Mutations in an antibody Fv against a Sphingobacterium DUF4298 domain-containing protein

The starting design was an antibody Fv set against a mostly helical face of a DUF4298 domain-containing protein from Sphingobacterium. All structures and outcomes here were computed, and none comes from an assay.

Target (possibly one domain of the protein): MKERIDNIIKMEDHLNKLQELVTEVEKMREKWAGAQIDFQELISYYNSSVWRDDVEAYDQGTIPSDVRCGVLSEDAIYNLIVEQHSLAIQLIKTAANILDN

Starting design: VH: EVQLVESGGGLIQPGGSLRLSCVVSGFTVSSHIMSWIRQAPGKGLEWVSVILSTGFIAYADSVKGRFTISRDSSQNTLYLQMNSLRAEDTAVYYCARLHRPKMAWGQGTLVTVSS VL: DIQMTQSPSPLSASVGDRVTITCQASQDIMNFLNWYQQKPGKAPKLLIHDATILHAGVPSRFSGSGSGTDFTFTISSLQPEDIATYYCQQILLPPWTFGGGTKVEIK

Structure prediction before any mutation:
């Protein structure tokens, strides 16, 4: 009887943790999908002469020092492009593994 | 002045291991996107691996599980650990830095995998 | 993976000829394309970046055009020192795939 109760408690803990995880993954998926318009805008900027002009303005010190300019680093937007793509592939692989039983 | 110098290539039997090194100067290895690219004799160029400035790492499917890219900021060096080497891994291995829009290359180090 | 199809595969031309090499990407890569020259036993040398921008120190007879999926590399007047293999490379996403190469020879 004590072993039965201990196992029920363990399985209840598994259930609760998995239910919470599934809920959080769906929340993040929805936010991420909704952000794709912003991502495309960021790529367009990075691919433009405007981004190069802004980098030059930053290098010349004409942008106020209280403006955050991480987007003007040579790698930040590119790192995001690569990391997002790789994460999407890993999510596809994870989903495939779950469905494969 | 940006420089990338590869070393550690040589002749190895199939199943063996080698570690390639790329000593860089003119920039900090951990602050840039670094990559390994290889070229089999008489063949075209093939990307092998990348490490982003954030530490994110990716590999070509052909080397995944066998090769490991790493870096050491204190020695300003990029590494490629190659295990379970195969004949098709025979190539000149280049160290490269992507500093968009440009890519800077080393001179390469030859790896020959032969019995 | 983004496939890069490069043509012609070999090319034979005379000194002074206009040489044109094309590269086609299997999906939109915007301007994330480099052109390289490689001579036997040497590392690839960057000629053109961002599809159209001449790398510093590269002679003006070299040029690139295109965006999206269709790209063209041109040597306006072939010189003897231009004998090499030329590669395109997409740098939008890993794997950073290369075209198959075009070996340019003097006939």
């Amino acid at each position: 009887m004590k072993e039965r109760i201990d196992n029920i408690i363990k399985m209840e803990d598994h259930l609760n943790k998995l239910q919470e995880l599934v809920t959080e993954v769906e929340k993040m998926r929805e936010k991420w999908a909704g952000a794709q318009i912003d991502f495309q805008e960021l790529i367009s900027y990075y691919n433009s002469s405007v981004w190069r002009d802004d980098v030059e303005a930053y290098d010349q010190g004409t942008i106020p020092s209280d403006v955050r300019c991480g987007v003007l680093s040579e790698d930040a937007i590119y790192n995001l492009i690569v990391e997002q793509h790789s994460l999407a592939i890993q999510l596809i692989k994870t989903a495939a593994n779950i469905l494969d039983n | 002045e940006v420089q990338l110098v590869e070393s550690g290539g040589g002749l190895i039997q199939p199943g063996g291991s080698l570690r390639l090194s790329c000593v860089v100067s003119g920039f900090t290895v951990s602050s840039h996107i670094m990559s390994w690219i290889r070229q089999a004799p008489g063949k075209g160029l093939e990307w092998v691996s990348v490490i982003l400035s954030t530490g994110f790492i990716a590999y070509a499917d052909s080397v995944k599980g066998r090769f490991t890219i790493s870096r050491d900021s204190s020695q300003n060096t990029l590494y490629l650990q190659m295990n379970s080497l195969r004949a098709e891994d025979t190539a000149v291995y280049y160290c490269a830095r992507l500093h968009r829009p440009k890519m800077a290359w080393g001179q390469g180090t030859l790896v020959t995998v032969s019995s | 993976d983004i496939q890069m199809t490069q043509s012609p595969s070999p090319l034979s031309a005379s000194v002074g000829d206009r040489v044109t090499i094309t590269c086609q990407a299997s999906q939109d890569i915007m301007n994330f394309l480099n052109w390289y020259q490689q001579k036997p036993g040497k590392a690839p040398k960057l000629l053109i970046h961002d599809a159209t921008i001449l790398h510093a120190g590269v002679p003006s007879r070299f040029s690139g055009s295109g965006s999206g999926t269709d790209f063209t590399f041109t040597i306006s007047s072939l010189q003897p020192e231009d004998i090499a293999t030329y590669y395109c490379q997409q740098i939008l996403l890993p794997p950073w795939t290369f075209g198959g190469g075009t070996k340019v020879e003097i006939k």

Numbering is sequential along each chain. Binder residues are marked VH or VL, and unmarked residues belong to the target.

Target Y78 lay among VH I33, VH L98, VL I91 and VL W96. CDR-H2 covered N79, V82, E83 and S86, while CDR-H3 reached E74 and Y46. CDR-L1 met I43, Y46 and N47, VL D50 formed a salt bridge with R52, and CDR-L3 extended to I81, V82 and H85. Each step was made on, and compared with, the best design so far, called the template.

Step 1. VH I33T with VL H55Q was predicted to be tolerated. In CDR-H1, isoleucine had rested against D75 and Y78, whereas the smaller threonine only grazed D75 and N79. Neither residue at VL 55 made steady contact with the target. The template stayed the same.

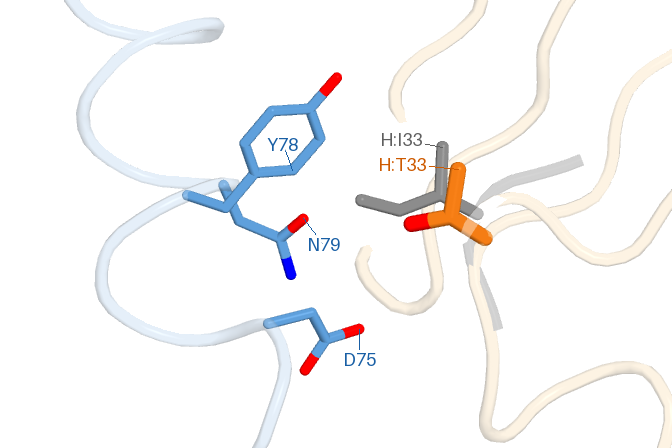
VH I33T beside target D75, Y78 and N79, with the old side chain gray, the new one orange and target residues blue. In every panel, a dashed line is a polar contact in that particular model; only those that persist from model to model count as bonds in the text.

Step 2. VH K102H with VL I91V was predicted to bind better, and both entered the template. The CDR-H3 histidine brushed E74, where lysine had made no lasting contact, and VL 91 kept its backbone hydrogen bond to Y78. VH H99 gained a hydrogen bond to Y46 and contact with Y78, while VH R100 lost its bond to the Y46 backbone. The benefit may have come from this resettling of CDR-H3, but neither mutation could be credited alone.

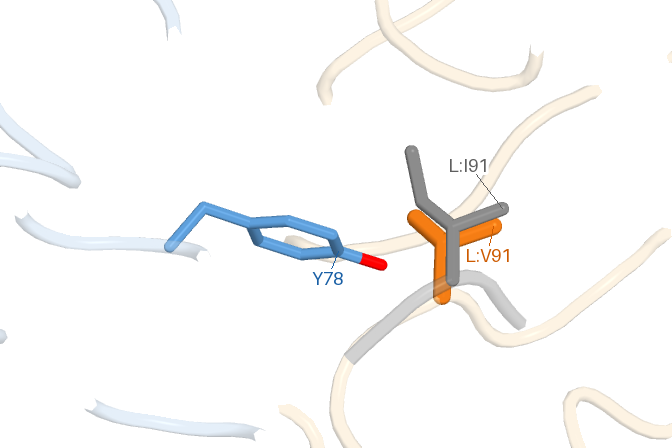
VL I91V beside target Y78.

Step 3. VH I33T with VH T54S was predicted to be damaging and was dropped. VH T33 again gave up the packing against D75 and Y78. In CDR-H2, serine kept the hydrogen bond to E83 but lost threonine's contact with N79. VH H99 also lost bonds to Y46 and E74, though VH R97 gained a salt bridge to E74. Trimming both side chains may have left this patch too loosely filled.

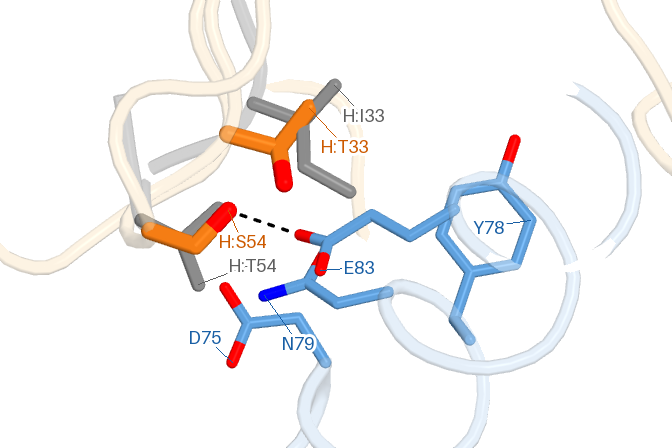
VH I33T and VH T54S with target D75, Y78, N79 and E83.

Step 4. On its own, VH T54S was predicted to be tolerated, leaving the template unchanged. The hydroxyl still bonded to E83, and the methyl group's contact with N79 appeared dispensable. The loss in step 3 therefore seemed to need VH I33T as well.

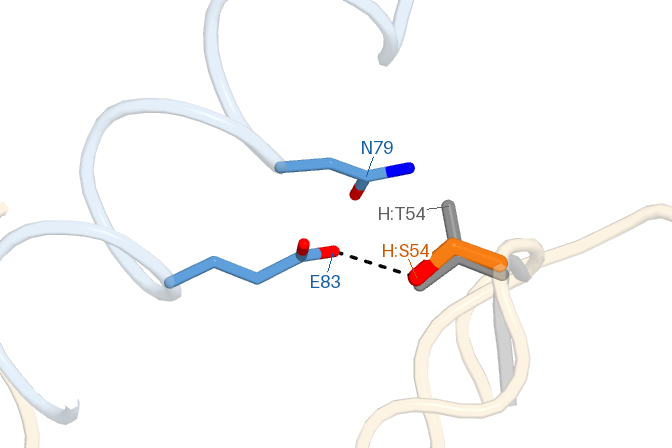
VH T54S near target N79 and E83.

Step 5. Pairing VH T54S with VL W96L was predicted to be advantageous, and both were carried forward. VH S54 held E83 as before. The CDR-L3 tryptophan had hydrogen bonded to Y78 and lain against Y78 and V82, while leucine only skimmed Y78. Elsewhere, VH H32 and VH R97 engaged E74, VH H99 settled against Y46, and VH K64 moved away from the like-charged target K93. Since the serine alone had been neutral, VL W96L was the likely source of the gain, perhaps because removing bulk let the Fv seat differently.

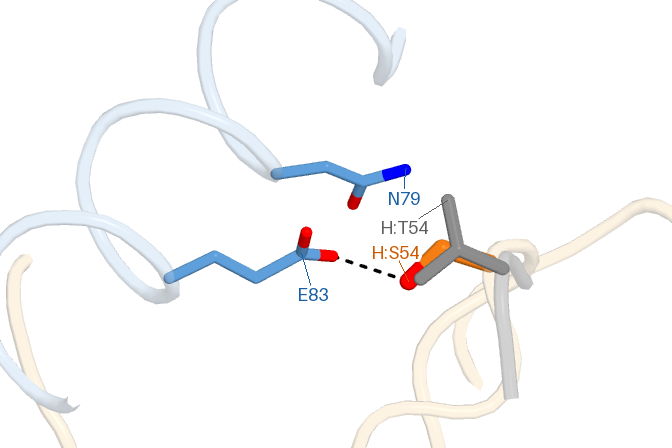
VH T54S alongside target N79 and E83.

Step 6. VL D50E was predicted to make little difference and was not kept. In this template the CDR-L2 aspartate scarcely reached R52, and the longer glutamate formed a salt bridge with it. VH R100 lost a hydrogen bond to Y46, which may have offset the gain.

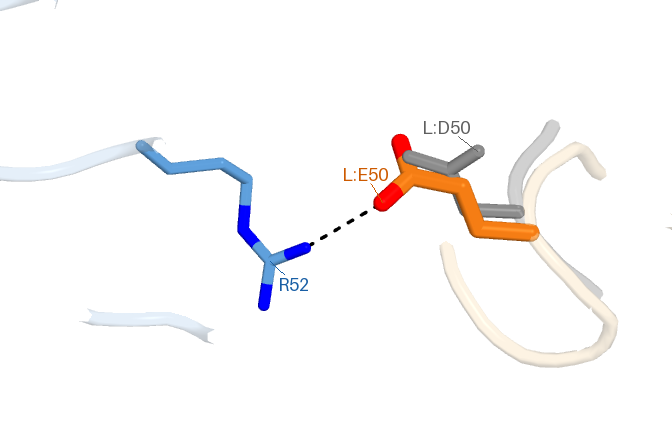
VL D50E beside target R52.

Step 7. VH S53R with VL L93I was predicted to bind far worse and was discarded. The CDR-H2 serine had hydrogen bonded to D75 and N79, and arginine replaced these bonds with packing and a salt bridge at D75. VL 93 still lay against H85. VH H32 lost its bond to E74 and VH H99 let go of Y46, suggesting that the long arginine disturbed neighbouring loops, although it was not tested alone.

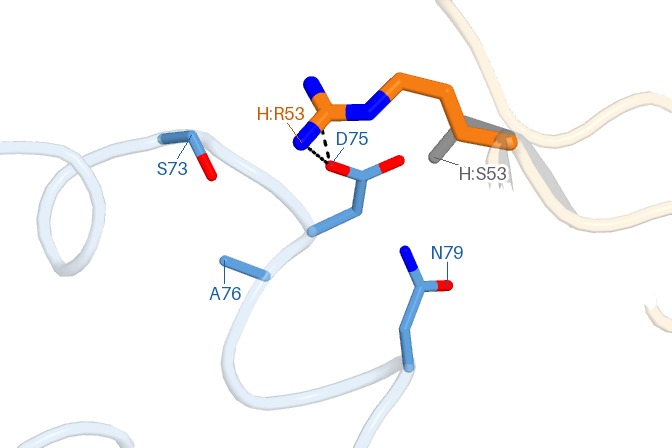
VH S53R among target S73, D75, A76 and N79.

Step 8. The combination of VH F56S and VH R100P was predicted to be damaging, so the template stood. The CDR-H2 phenylalanine had covered V82, E83 and S86, but serine reached only E83, hydrogen bonding to it. In CDR-H3, proline lacked arginine's bonds and packing at Y46 and merely brushed E74. VH H99 also left Y46 for D75. Either loss of a large side chain could have explained the result.

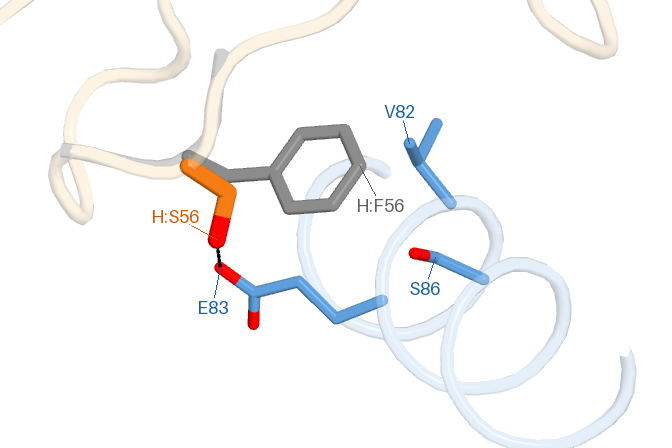
VH F56S with target V82, E83 and S86.

Step 9. With VH F56Y and VL F32E, the design was predicted to bind worse and was set aside. Tyrosine kept the ring's contacts and added a hydrogen bond to S86. The CDR-L1 phenylalanine had nestled against Y46, N47 and I81, whereas glutamate made only glancing contact with Y46 and N47. Putting a charge on this partly nonpolar patch was the more plausible cost.

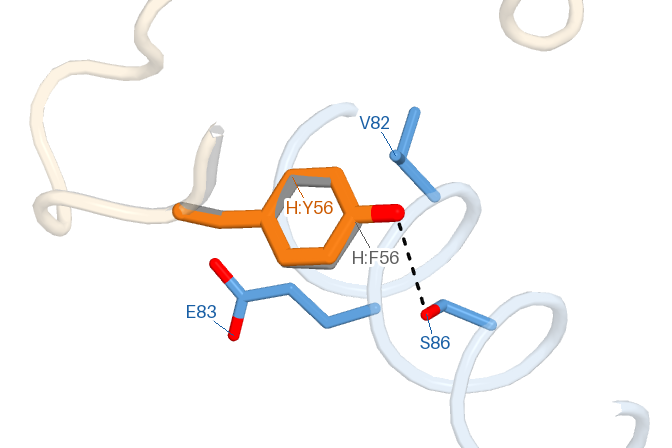
VH F56Y against target V82, E83 and S86.

Step 10. VH P101D with VL M30Q was predicted to be tolerated, and neither was adopted. The CDR-H3 proline had just grazed E74, and aspartate found no steady partner. At VL 30, methionine's packing against I43 gave way to a hydrogen bond from glutamine to N47. VH R100 gained a backbone bond to E74, while VH H32 and VH R97 released that residue. These exchanges apparently balanced out.

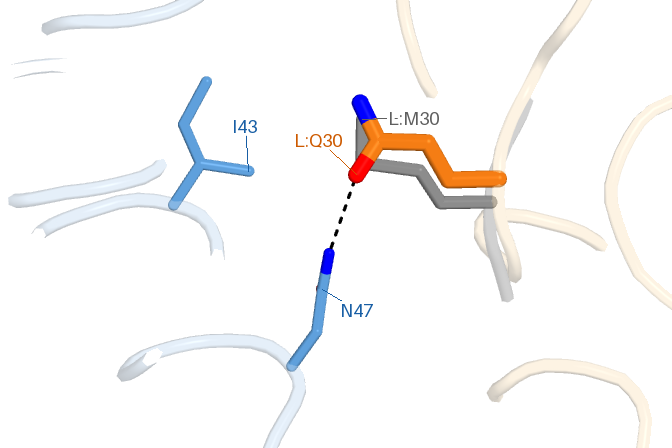
VL M30Q near target I43 and N47.

Step 11. VH P101R was predicted to be advantageous and joined the template. Where proline had offered almost nothing, arginine lay against Y46 and hydrogen bonded to its backbone. VH L98 gained contact with Y78 and VH H99 engaged D75, at the expense of links from VH H32 and VH R97 to E74 and from VH S53 to D75. Given the neutral outcome with aspartate in step 10, arginine's reach and hydrogen bonding probably mattered more than simply removing proline.

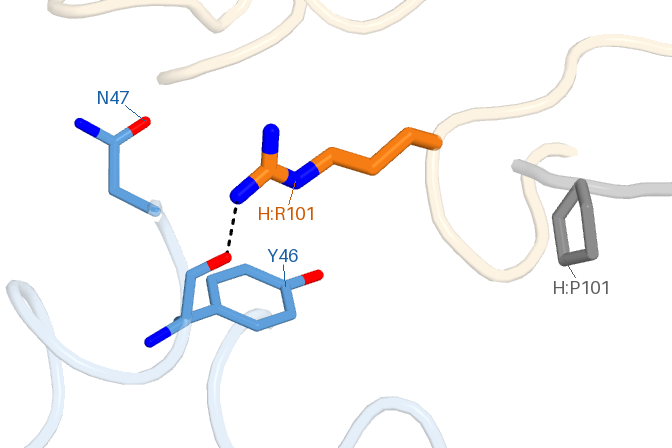
VH P101R beside target Y46 and N47, with the old binder laid onto the new pose.

Step 12. VH H32S with VH I33T was predicted to bind about as well as the template, which was retained. The histidine's faint contact with D75 disappeared, and threonine only skimmed Y78 and N79 in place of isoleucine's packing on D75 and Y78. VH H99 lost D75, but VH S53 bonded to the E74 backbone and VL F32 gained N47, possibly in compensation.

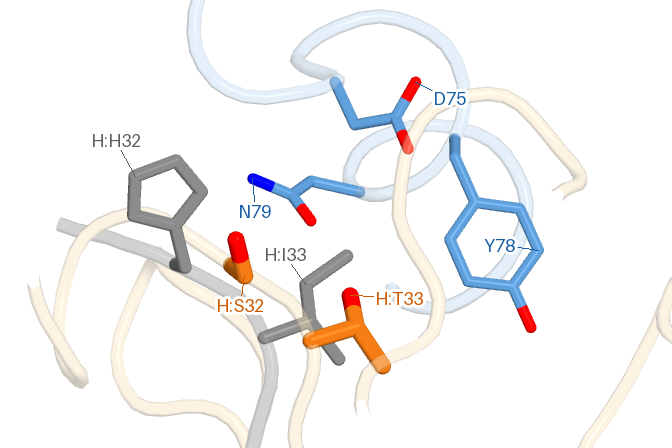
VH I33T and VH H32S with target D75, Y78 and N79.

Step 13. VH I33F with VL L93S was predicted to be severely damaging and was rejected. Phenylalanine kept contact with Y78 but not D75, while serine stayed against H85 and added a hydrogen bond. Both VH L52 and the VL L92 backbone lost hold of Y78, and VH K64 came close to target K93. The larger ring may have crowded the Y78 site, though losing the nonpolar leucine could also have contributed.

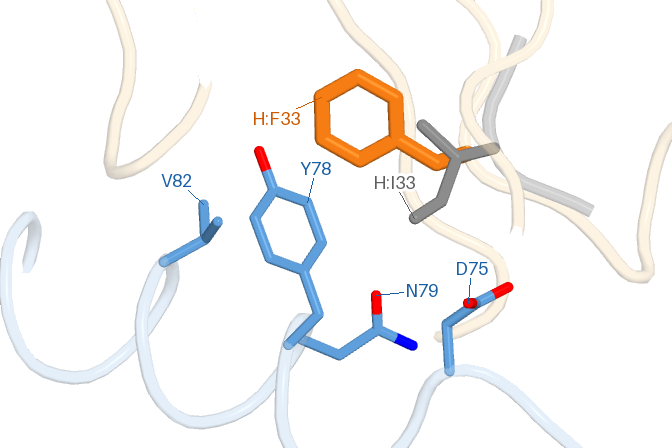
VH I33F among target D75, Y78, N79 and V82.

Step 14. A design carrying VH S53R and VL F32L was predicted to bind far worse and went no further. Arginine lay against E74 and gave up serine's hydrogen bond to N79, while leucine preserved the contact with Y46. VH L52, VH H99 and VH R100 lost packing against Y78, D75 and W51 respectively, and VH R101 approached the like-charged R52. Together with step 7, this suggested too little room for arginine at VH 53.

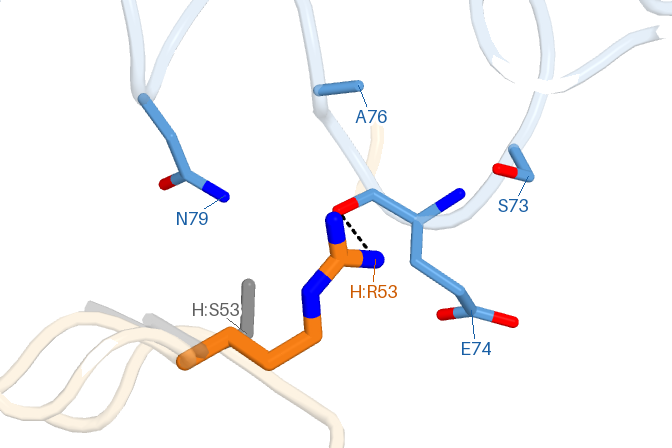
VH S53R near target S73, E74, A76 and N79.

Step 15. VH F56Y with VL V91I was predicted to be tolerated and did not replace the template. Tyrosine again covered V82, E83 and S86 and bonded to S86. Valine had been only marginally in contact with Y78, and isoleucine made a backbone bond to it as VL L92 lost one. This outcome pointed further toward VL F32E as the cost in step 9.

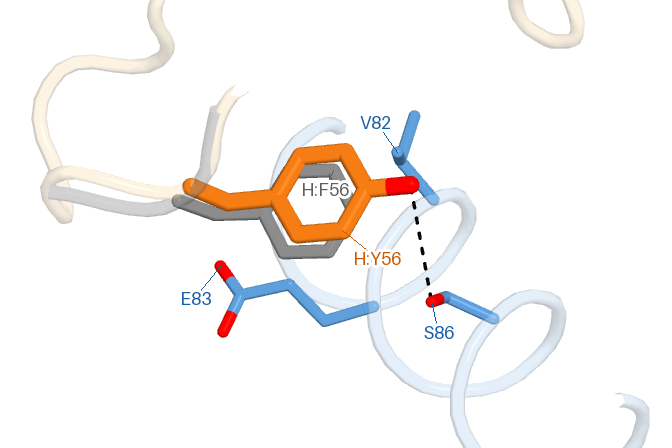
VH F56Y beside target V82, E83 and S86.

Step 16. VH F56N with VL L93D was predicted to be severely damaging and was not carried forward. The pair replaced the ring over V82, E83 and S86 and the leucine against H85 with small polar side chains. No reliable bound arrangement emerged, so new contacts could not be described. Losing nonpolar cover at both sites was a plausible cause.

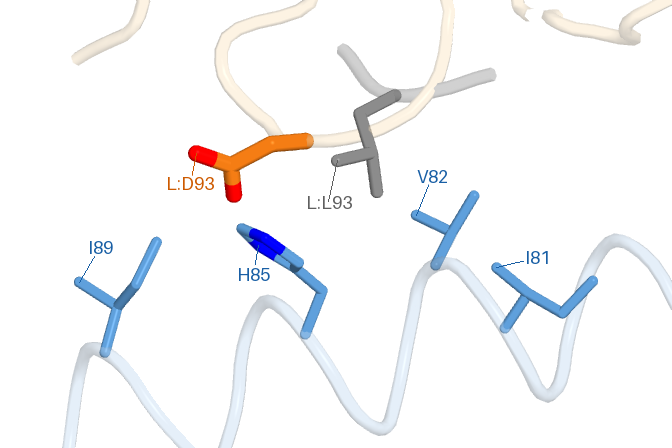
VL L93D with target I81, V82, H85 and I89.

Step 17. VH F56N with VL I53S was predicted to bind worse, and the template was kept. Asparagine touched and hydrogen bonded to E83 but left V82 and S86 uncovered. In CDR-L2, serine lost isoleucine's packing against R52. VH R100 gained a backbone bond to R52, while VH R101 drew near its positive charge. As in step 8, a bond to E83 seemed a poor substitute for the ring, though the second mutation may have shared the cost.

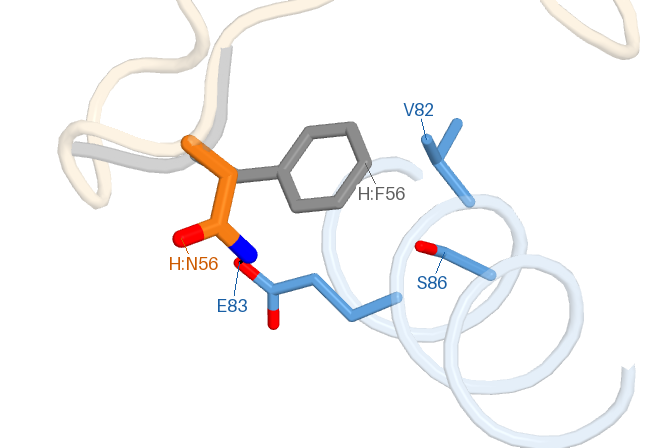
VH F56N near target V82, E83 and S86.

The best design overall was the template from step 11, carrying VH T54S, VH P101R, VH K102H, VL I91V and VL W96L. It was predicted to bind far better than the start, with a confidently modelled interface.

Final design: VH: EVQLVESGGGLIQPGGSLRLSCVVSGFTVSSHIMSWIRQAPGKGLEWVSVILSSGFIAYADSVKGRFTISRDSSQNTLYLQMNSLRAEDTAVYYCARLHRRHMAWGQGTLVTVSS VL: DIQMTQSPSPLSASVGDRVTITCQASQDIMNFLNWYQQKPGKAPKLLIHDATILHAGVPSRFSGSGSGTDFTFTISSLQPEDIATYYCQQVLLPPLTFGGGTKVEIK

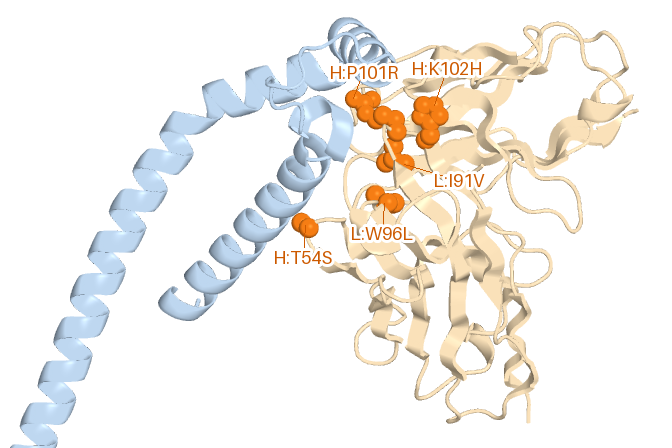
The whole final complex, with the target pale blue, the binder pale orange and side chains that differ from the start as orange spheres.

Around target Y78, the predictions favored medium-sized aliphatic side chains: VH I33, VH L52 and VH L98, with leucine over tryptophan at VL 96. Along the same helix they favored an aromatic residue at VH 56 over V82, E83 and S86, small hydroxyl residues at VH 53 and VH 54 for N79 and E83, and leucine at VL 93 against H85.

At Y46, the favored partners were VH R101 and VL F32. In the final model VH R100 lay against W51 and V55 and formed a salt bridge with D59, VH H99 held D75, and VL D50 and VL I53 met R52.

The predictions argued against arginine at VH 53, a bulky ring at VH 33, proline at VH 100, glutamate at VL 32, and small polar residues at VH 56 or VL 93. All of these were tried only in pairs, so the individual blame was inferred. An added hydrogen bond or salt bridge did not by itself ensure better predicted binding, especially when existing packing was lost.